Interviewer: The target is a DUF3224 domain-containing protein from Rhodospirillales, possibly just one domain of it: MDDGTDGRATVRASGGFEVTLTPQATGEAGGGSGEGAKLGRMILDKRFQGDLEGTSEGEMLTAMAPVQGSAAYVAVERFSGTLHGRSGGFALVHRGVMDRGGQSLSITIVPDSGTGALTGIRGVMGISIAEGRHSYTLDYSLPDTPAP

The starting design is an 86-residue minibinder: EDEEDVLYFFFDDDIYVEIDSDFEFTMGFVSDEEKEEKKRERRGLSKEELEEYLERVKRSGDERLRRKAEFLEDQLEMFELTKDLV

This is the structural model for those sequences.
Amino acid sequence: MDDGTDGRATVRASGGFEVTLTPQATGEAGGGSGEGAKLGRMILDKRFQGDLEGTSEGEMLTAMAPVQGSAAYVAVERFSGTLHGRSGGFALVHRGVMDRGGQSLSITIVPDSGTGALTGIRGVMGISIAEGRHSYTLDYSLPDTPAP
Amino acid sequence: EDEEDVLYFFFDDDIYVEIDSDFEFTMGFVSDEEKEEKKRERRGLSKEELEEYLERVKRSGDERLRRKAEFLEDQLEMFELTKDLV
């Protein structure tokens, strides 16, 4: 009956963020001497504003195909700060795929990564870019939401 | 007078690349609010100027620098692909 939420209310948070990616050495070959996809690694750092306030840090692995516009990345990052005034943290995992320019993105909260007042958090994040601004939405739930 | 220790390059409206004298580099996205400030403070070079610079490095005869230049080119391409994601 109420299996979509498991008794937990979903709340939407939104805001903006800045991101910096710092390429890292990938060993002797770099990323480009062999056939096929070129691999890479970057450190990511973010600063969030709005309903999330705080920073995150993480790592990104990439693969770039020889066909223009086709690539993929995965990333994990750890947020620390506040969400709607609740102090704590959580981790996110990303999967991004570019298929000759077409894009598919998935970002979810790593289960049981919540800390402090965010313990038990679950959710999914969306990202949009408009007019040079990076914006997010986070649809999340917490385990002790008052039940009817 | 001369800022030969650090080079800044701007790509389109949203990307910057910074290269230091040790040929280490950082890439980032700039917000709309930061664009005006960075454009006023920084003497940015174009994407074409970066390409010319990297071609000179690759022709220098130094194999280590050639590999670093090729690495930068690969990472920049990936960075441009992620500008609408991450």
């Amino acid at each position: 009956m109420d299996d979509g939420t498991d008794g937990r209310a979903t709340v939407r948070a939104s805001g903006g963020f800045e991101v910096t990616l710092t390429p890292q050495a990938t060993g002797e070959a770099g990323g480009g001497s062999g056939e096929g996809a070129k691999l890479g690694r970057m450190i990511l750092d973010k600063r969030f504003q709005g309903d999330l306030e705080g920073t995150s840090e993480g790592e990104m692995l990439t693969a770039m195909a020889p066909v223009q516009g086709s690539a993929a990345y995965v990333a994990v990052e750890r947020f620390s700060g506040t969400l709607h005034g609740r102090s704590g943290g959580f981790a996110l995992v990303h999967r991004g795929v570019m298929d000759r320019g077409g894009q598919s993105l998935s970002i979810t909260i790593v289960p049981d990564s919540g800390t402090g007042a965010l313990t038990g958090i679950r959710g999914v994040m969306g990202i949009s870019i408009a007019e040079g601004r990076h914006s997010y939405t986070l649809d999340y739930s917490l385990p002790d939401t008052p039940a009817p | 007078e001369d800022e030969e220790d650090v080079l800044y390059f701007f790509f389109d409206d949203d990307i910057y690349v910074e290269i230091d004298s040790d040929f280490e580099f950082t890439m980032g996205f700039v917000s709309d609010e930061e664009k005006e400030e960075k454009k006023r403070e920084r003497r940015g070079l174009s994407k074409e100027e970066l390409e010319e610079y990297l071609e000179r490095v690759k022709r220098s005869g130094d194999e280590r620098l050639r590999r670093k230049a090729e690495f930068l080119e690969d990472q920049l391409e990936m960075f441009e692909l992620t500008k609408d994601l991450v």

Where do they meet?

Designer: Mostly on the target's strands. The binder's third strand pairs with the target strand around Leu21, while its third helix and tail cover a largely nonpolar surface that includes target Met42, Met60, Met64 and Tyr73. All structures and binding effects here are computed, so they are plausible estimates rather than measurements.

Interviewer: Each step makes substitutions in the running best binder and is compared with it. What do M78Q and V86R do?

Designer: They are predicted to destabilize the complex, so the starting design stays. Binder Met78 originally packs against target Met42, Thr62, Met64 and Ala71, and binder Val86 against target Leu21, Met60 and Tyr73. The variant has no reliable pose, perhaps because polar groups are costly to bury there.

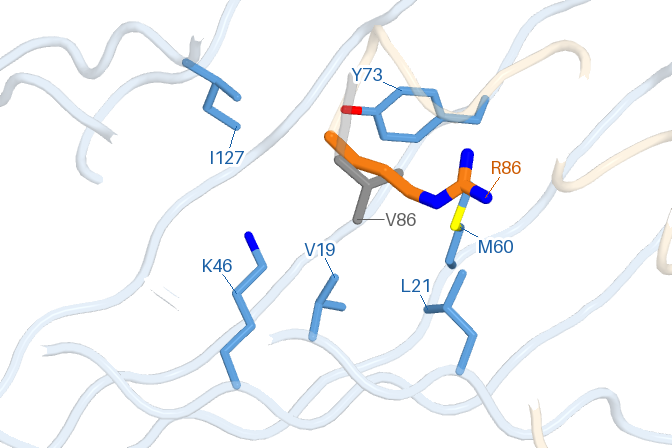
V86R near target Leu21, Met60 and Tyr73, with the old side chain gray, the new one orange and target residues blue. Only one of the repeated predictions is pictured each time, with dashes for its possible hydrogen bonds; a bond that most other predictions lack is treated as absent in the text.

Interviewer: What about F29I with D74E?

Designer: This variant is expected to be a stronger binder and becomes the running best. Binder Ile29 keeps phenylalanine's contacts with target Val19 and His134 and adds backbone hydrogen bonding to that valine. Binder Glu74 preserves the salt bridge to target Lys38. Isoleucine's liking for strands may help, though the substitutions aren't separated.

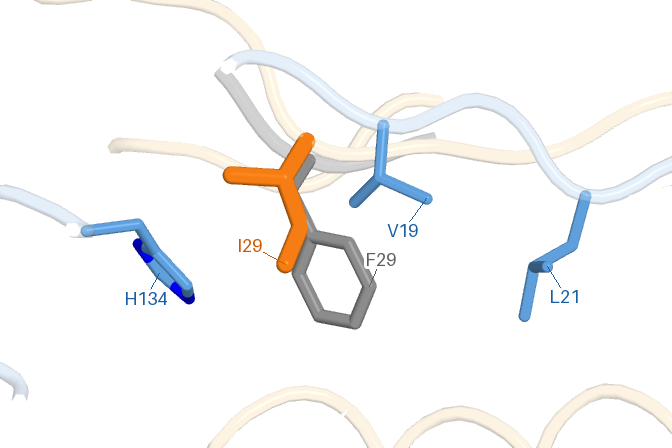
F29I beside target Val19, Leu21 and His134.

Interviewer: Next come Y16R and I29Y.

Designer: The pair is predicted to destabilize the complex and is dropped. Binder Arg16 still hydrogen-bonds to target Thr20, and binder Tyr29 retains isoleucine's contacts. Binder Ser31 loses its hold on target Glu18, but the cause is unclear.

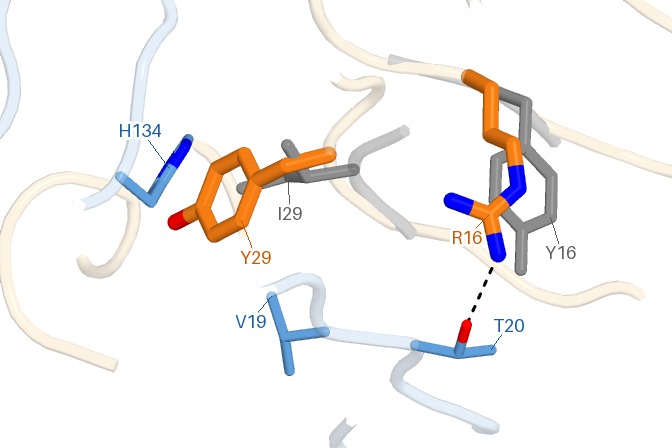
I29Y and Y16R with target Val19, Thr20 and His134.

Interviewer: And E77V with V86E?

Designer: A weaker binder is expected, so neither stays. Binder position 77 still meets target Met64, but the tail's new Glu86 leaves target Tyr73 and only grazes target Gln103 and Ile129. A carboxylate probably suits valine's nonpolar spot poorly.

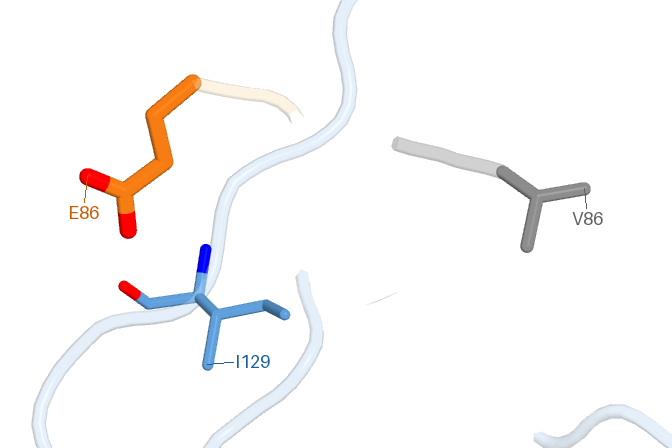
V86E near target Ile129, with the old binder laid onto the new pose.

Interviewer: How do F71L and M78K fare?

Designer: They are predicted to destabilize the complex severely and are discarded. Binder Phe71 had rested on target Pro23 and Gln24, and binder Met78 between target Met42 and Met64. Now no dependable pose emerges. Burying lysine's charge is a plausible cause, though losing the ring may also matter.

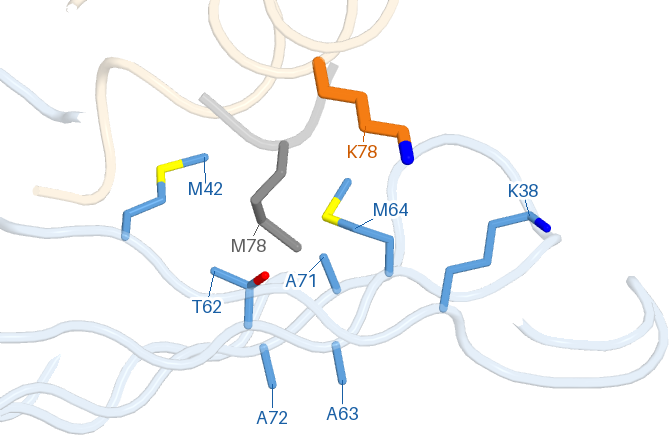
M78K among target Met42, Thr62, Met64 and Ala71.

Interviewer: What happens with M27L and V86D?

Designer: This is expected to be a much weaker binder, and the running best stands. Binder Met27 had paired with target Leu21 and covered target Pro23, while binder Val86 lay against target Tyr73. The new pose is uncertain. Charge at the tail is again suspect, but leucine may share the blame.

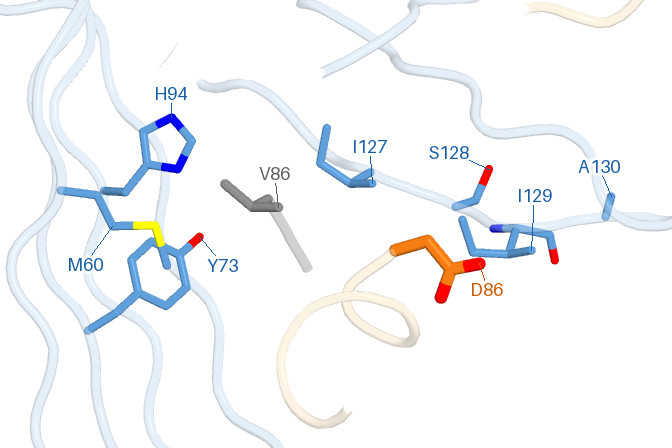
V86D near target Met60, Tyr73 and Ile129, with the variant laid onto the earlier design's pose.

Interviewer: Take E77L and M78Y.

Designer: Together they are predicted to destabilize the complex, so both go. Binder Tyr78 keeps methionine's partners and hydrogen-bonds to the backbone of target Ala72. However, binder Leu77 only brushes target Met64, and binder Asp32 loses a salt bridge to target Arg133. The bulky ring may shift the fit.

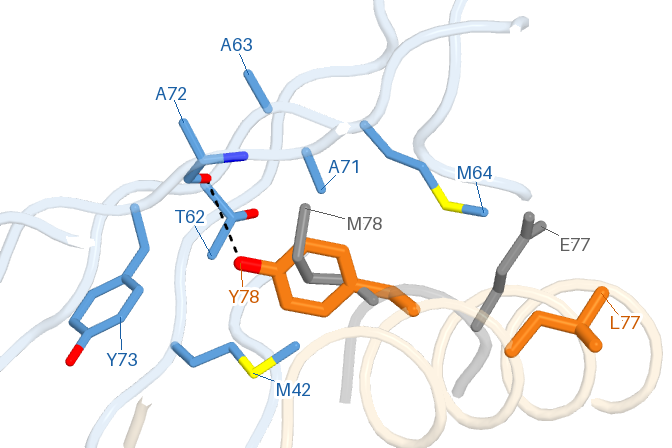
M78Y and E77L with target Met42, Met64 and Ala72.

Interviewer: What does M27F do alone?

Designer: It is predicted to stabilize the complex and is carried forward. Binder Phe27 keeps the backbone pairing with target Leu21 and contact with target Pro23, while its side chain trades that leucine for target Met42. A flat, rigid ring probably fills this nonpolar space better than flexible methionine.

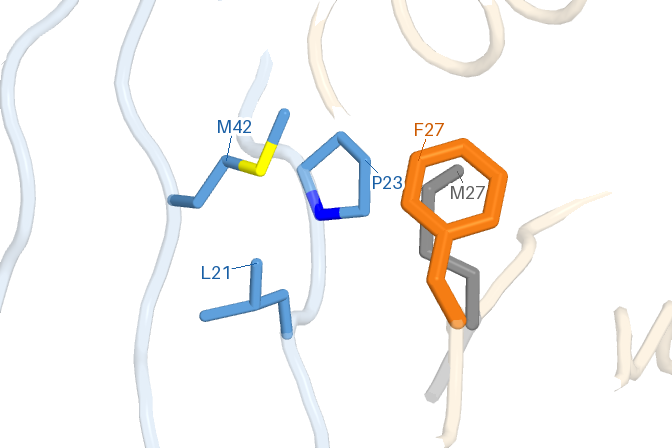
M27F beside target Leu21, Pro23 and Met42.

Interviewer: And D13K with M78L?

Designer: The result is expected to be a weaker binder and is set aside. Binder position 13, in a loop, has no lasting target contact either way. Binder Leu78 holds target Met42, Thr62 and Met64 but misses Ala71. That small difference doesn't establish which substitution is responsible.

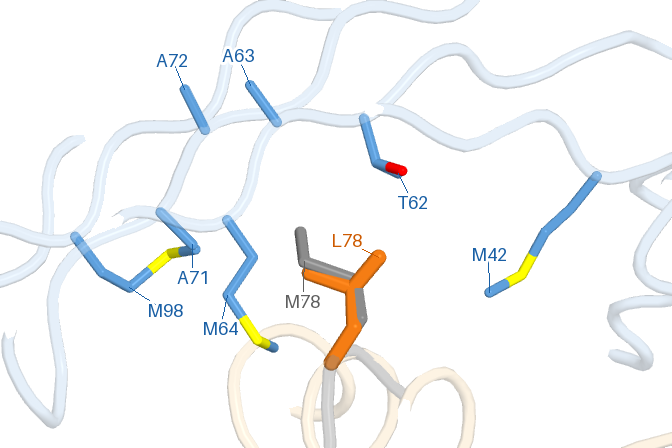
M78L among target Met42, Thr62, Met64 and Ala71.

Interviewer: How about E34R and T82I?

Designer: These give what is expected to be a stronger binder, the new running best. In the first helix, binder Glu34 had faced a like charge in target Glu18; arginine forms a salt bridge instead, despite approaching target Arg47. In the third helix, binder Ile82 adds target Tyr73 to threonine's contact with target Met60. Better charge matching and nonpolar packing could both contribute.

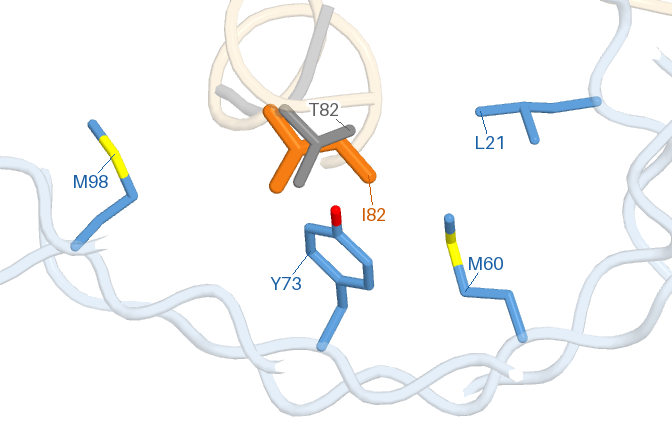
T82I beside target Met60 and Tyr73.

Interviewer: What of F27W, R34Q and L85F?

Designer: They are predicted to destabilize the complex greatly, and none is kept. Binder Gln34 gives up the salt bridge to target Glu18. Binder Trp27 adds packing on target Leu21, and binder Phe85 on target Tyr73 and Gly96, yet binder Met78 loses target Met42. The larger rings may crowd the interface.

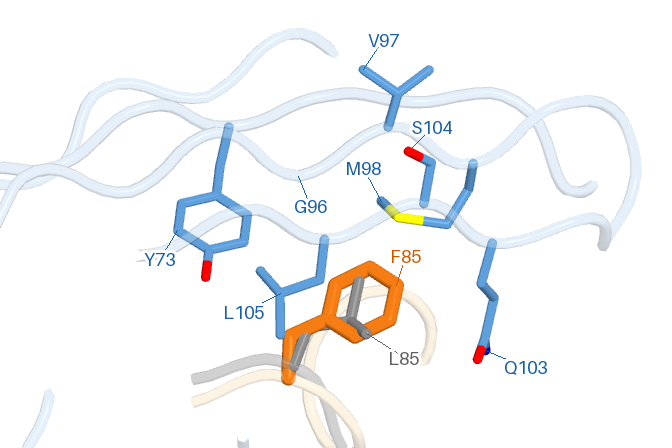
L85F among target Tyr73, Gly96, Met98 and Leu105.

Interviewer: Then F25Y and V86I?

Designer: We expect a weaker binder, leaving the running best unchanged. Binder Tyr25 still sits on target Pro23, and binder Ile86 keeps valine's contacts while reaching target Leu21. Binder Phe71 slips off that proline, but the contacts offer no clear explanation.

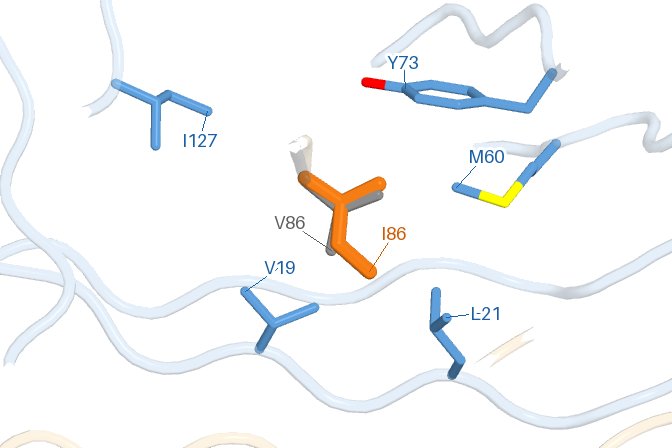
V86I near target Leu21, Met60 and Tyr73.

Interviewer: What follows from D14N and T26S?

Designer: The pair is predicted to stabilize the complex and is adopted. Binder Asn14 gives up aspartate's hydrogen bond to target His134 and lightly meets target Gly132. Binder Ser26 rests on target Thr22, where threonine had hydrogen-bonded to it and touched target Thr20. These contacts don't account for the gain.

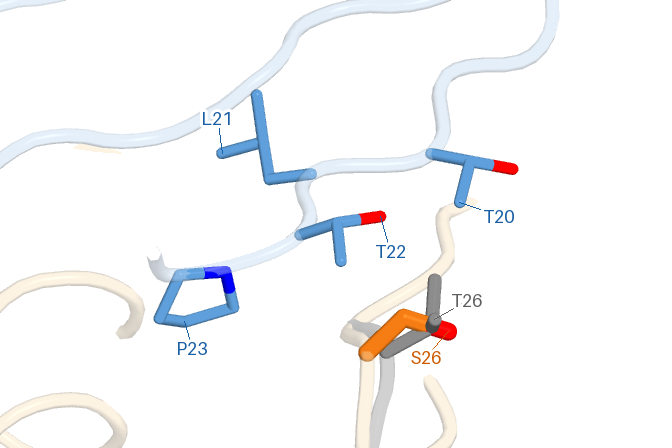
T26S beside target Thr20 and Thr22.

Interviewer: Consider G28K, E77K and M78L.

Designer: This combination is expected to be a stronger binder and takes over as the running best. Binder Lys28 packs against target Thr20, which glycine scarcely reached. Binder Lys77 stays on target Met64, and binder Leu78 again misses target Ala71. Binder Arg34 loses its salt bridge. Replacing glycine may steady the strand, and leucine, having appeared in both a loss and a gain, seems at least tolerable.

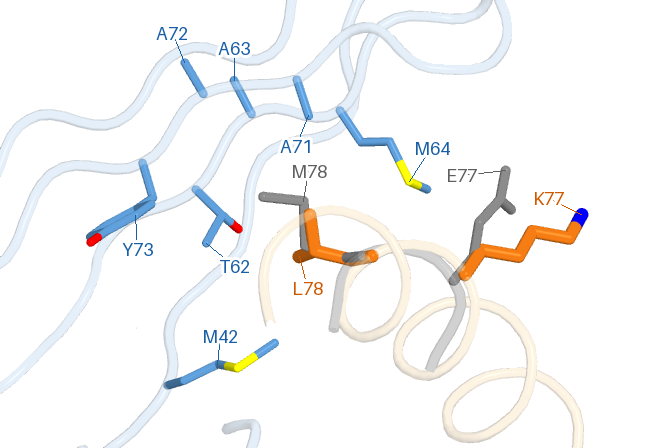
M78L and E77K with target Met42, Thr62 and Met64.

Interviewer: What about I19V, F27M and I82N?

Designer: A much weaker binder is expected, so all are rejected. Binder position 19 makes no steady target contact. Binder Met27 keeps the strand pairing and touches target Pro23 and Met42, while binder Asn82 retains target Met60 but loses Met98. Undoing the favorable M27F and putting an amide among methionines may both hurt.

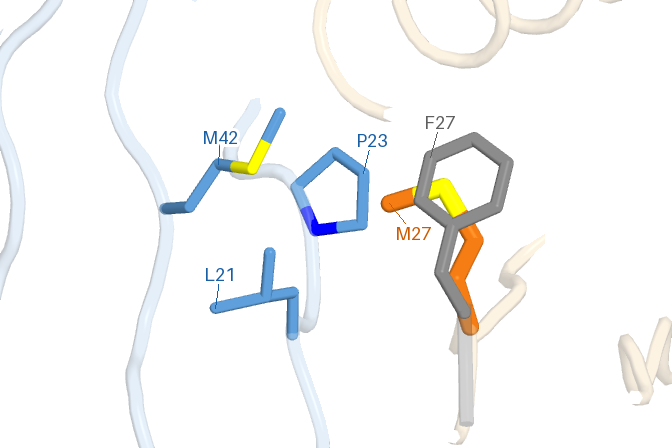
F27M beside target Leu21, Pro23 and Met42.

Interviewer: And F27M, K28G and L78M together?

Designer: These reversions are predicted to destabilize the complex and aren't retained. Binder Met78 regains target Ala71, but binder Met27 loses target Pro23, and binder Gly28 hardly reaches target Thr20. Poorer packing along the strand probably outweighs that recovery.

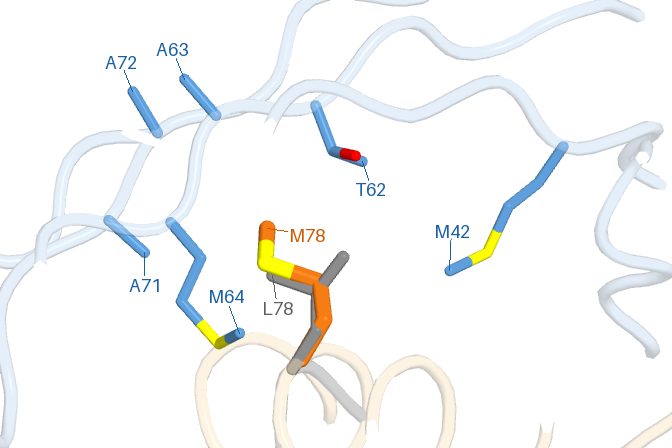
L78M among target Met42, Thr62, Met64 and Ala71.

Interviewer: What do I15S, V17I and L72I bring?

Designer: They are predicted to stabilize the complex and join the running best. None of these binder positions steadily touches the target, before or after. Binder Arg34 recovers its salt bridge to target Glu18, while binder Ser31 loses hydrogen bonds. Any benefit is presumably indirect, through the binder's own fold.

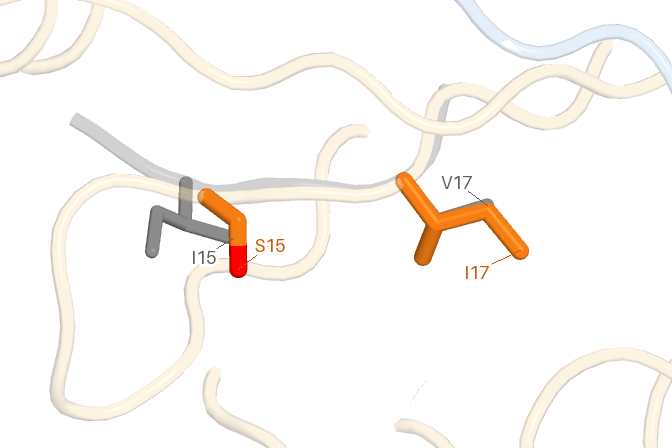
I15S and V17I, with no target residue close enough to be drawn.

Interviewer: How do L81M and L85M compare?

Designer: They are predicted to leave the complex about as stable, so the leucines stay. Binder Met81 adds target Ala71 to contacts with Met64 and Gly69. Binder Met85 exchanges target Met98 for packing on Tyr73 and Gly96. These spots seem to accept either nonpolar chain.

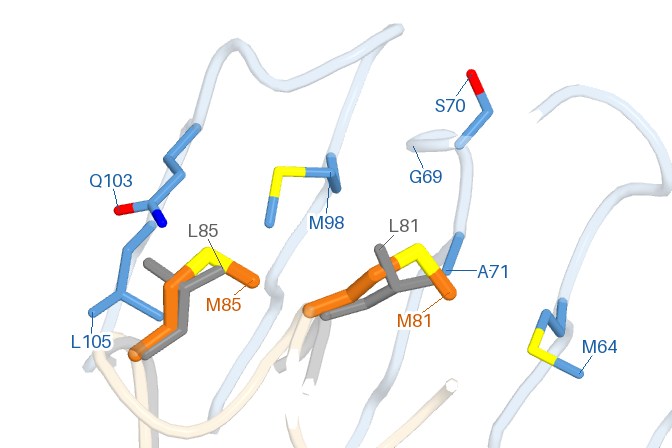
L85M and L81M with target Met64, Ala71, Met98 and Leu105.

Interviewer: And I29S with L78S?

Designer: The variant is expected to be a far weaker binder and is dropped. Binder Ser29 keeps its backbone pairing but no longer packs against target Val19 or His134. Binder Ser78 loses target Met42 and Thr62, and binder Glu74 loses its salt bridge. Serine is probably too small and polar to cover these surfaces.

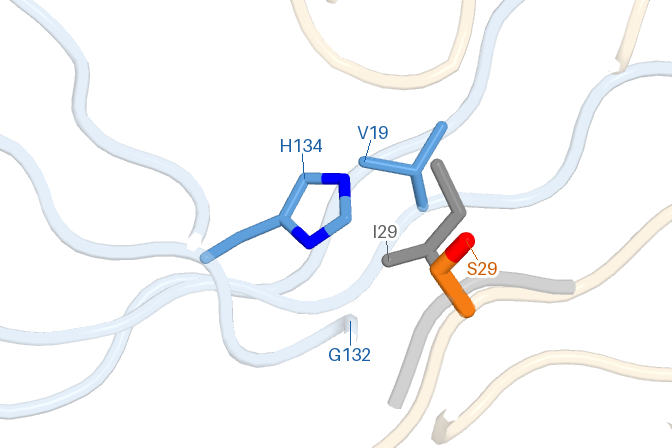
I29S beside target Val19 and His134.

Interviewer: Which design is best overall?

Designer: The one completed by I15S, V17I and L72I. It has a confidently modelled interface and is expected to be a far stronger binder than the start: EDEEDVLYFFFDDNSYIEIDSDFEFSFKIVSDERKEEKKRERRGLSKEELEEYLERVKRSGDERLRRKAEFIEEQLKLFELIKDLV

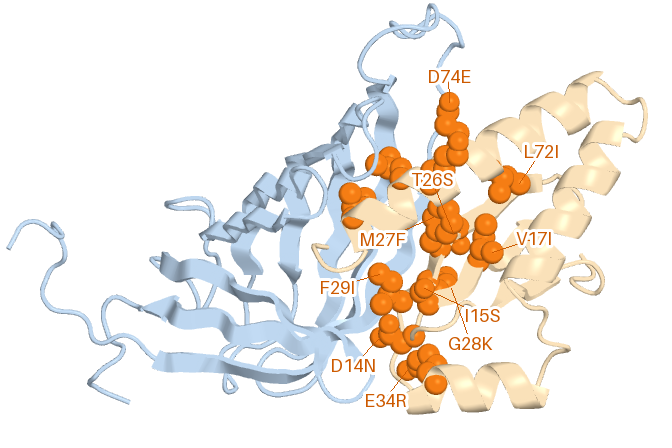
The final complex, with the target pale blue, the binder pale orange and side chains that differ from the start as orange spheres.

Interviewer: So what does this target want from a binder?

Designer: The predictions favor a strand that pairs with target Val19 and Leu21, carrying phenylalanine at binder position 27 over target Pro23 and isoleucine at 29 against target Val19 and His134. Phenylalanine at 27 is the only preference tested alone.

They also favor a nonpolar helix face and tail. That means leucine or methionine at binder position 78 among target Met42, Thr62 and Met64, either of those at 81 and 85, and valine at 86 against target Met60 and Tyr73. Isoleucine at binder position 82 accompanies a gain, though its contacts don't persist in the final model. Around the edges, binder Arg34 and Glu74 complement target Glu18 and Lys38.

What they disfavor is polar or charged side chains at binder positions 78 and 86, serine at 29, and probably extra bulk at 27 and 85. Those warnings come from combined substitutions, so each remains an inference.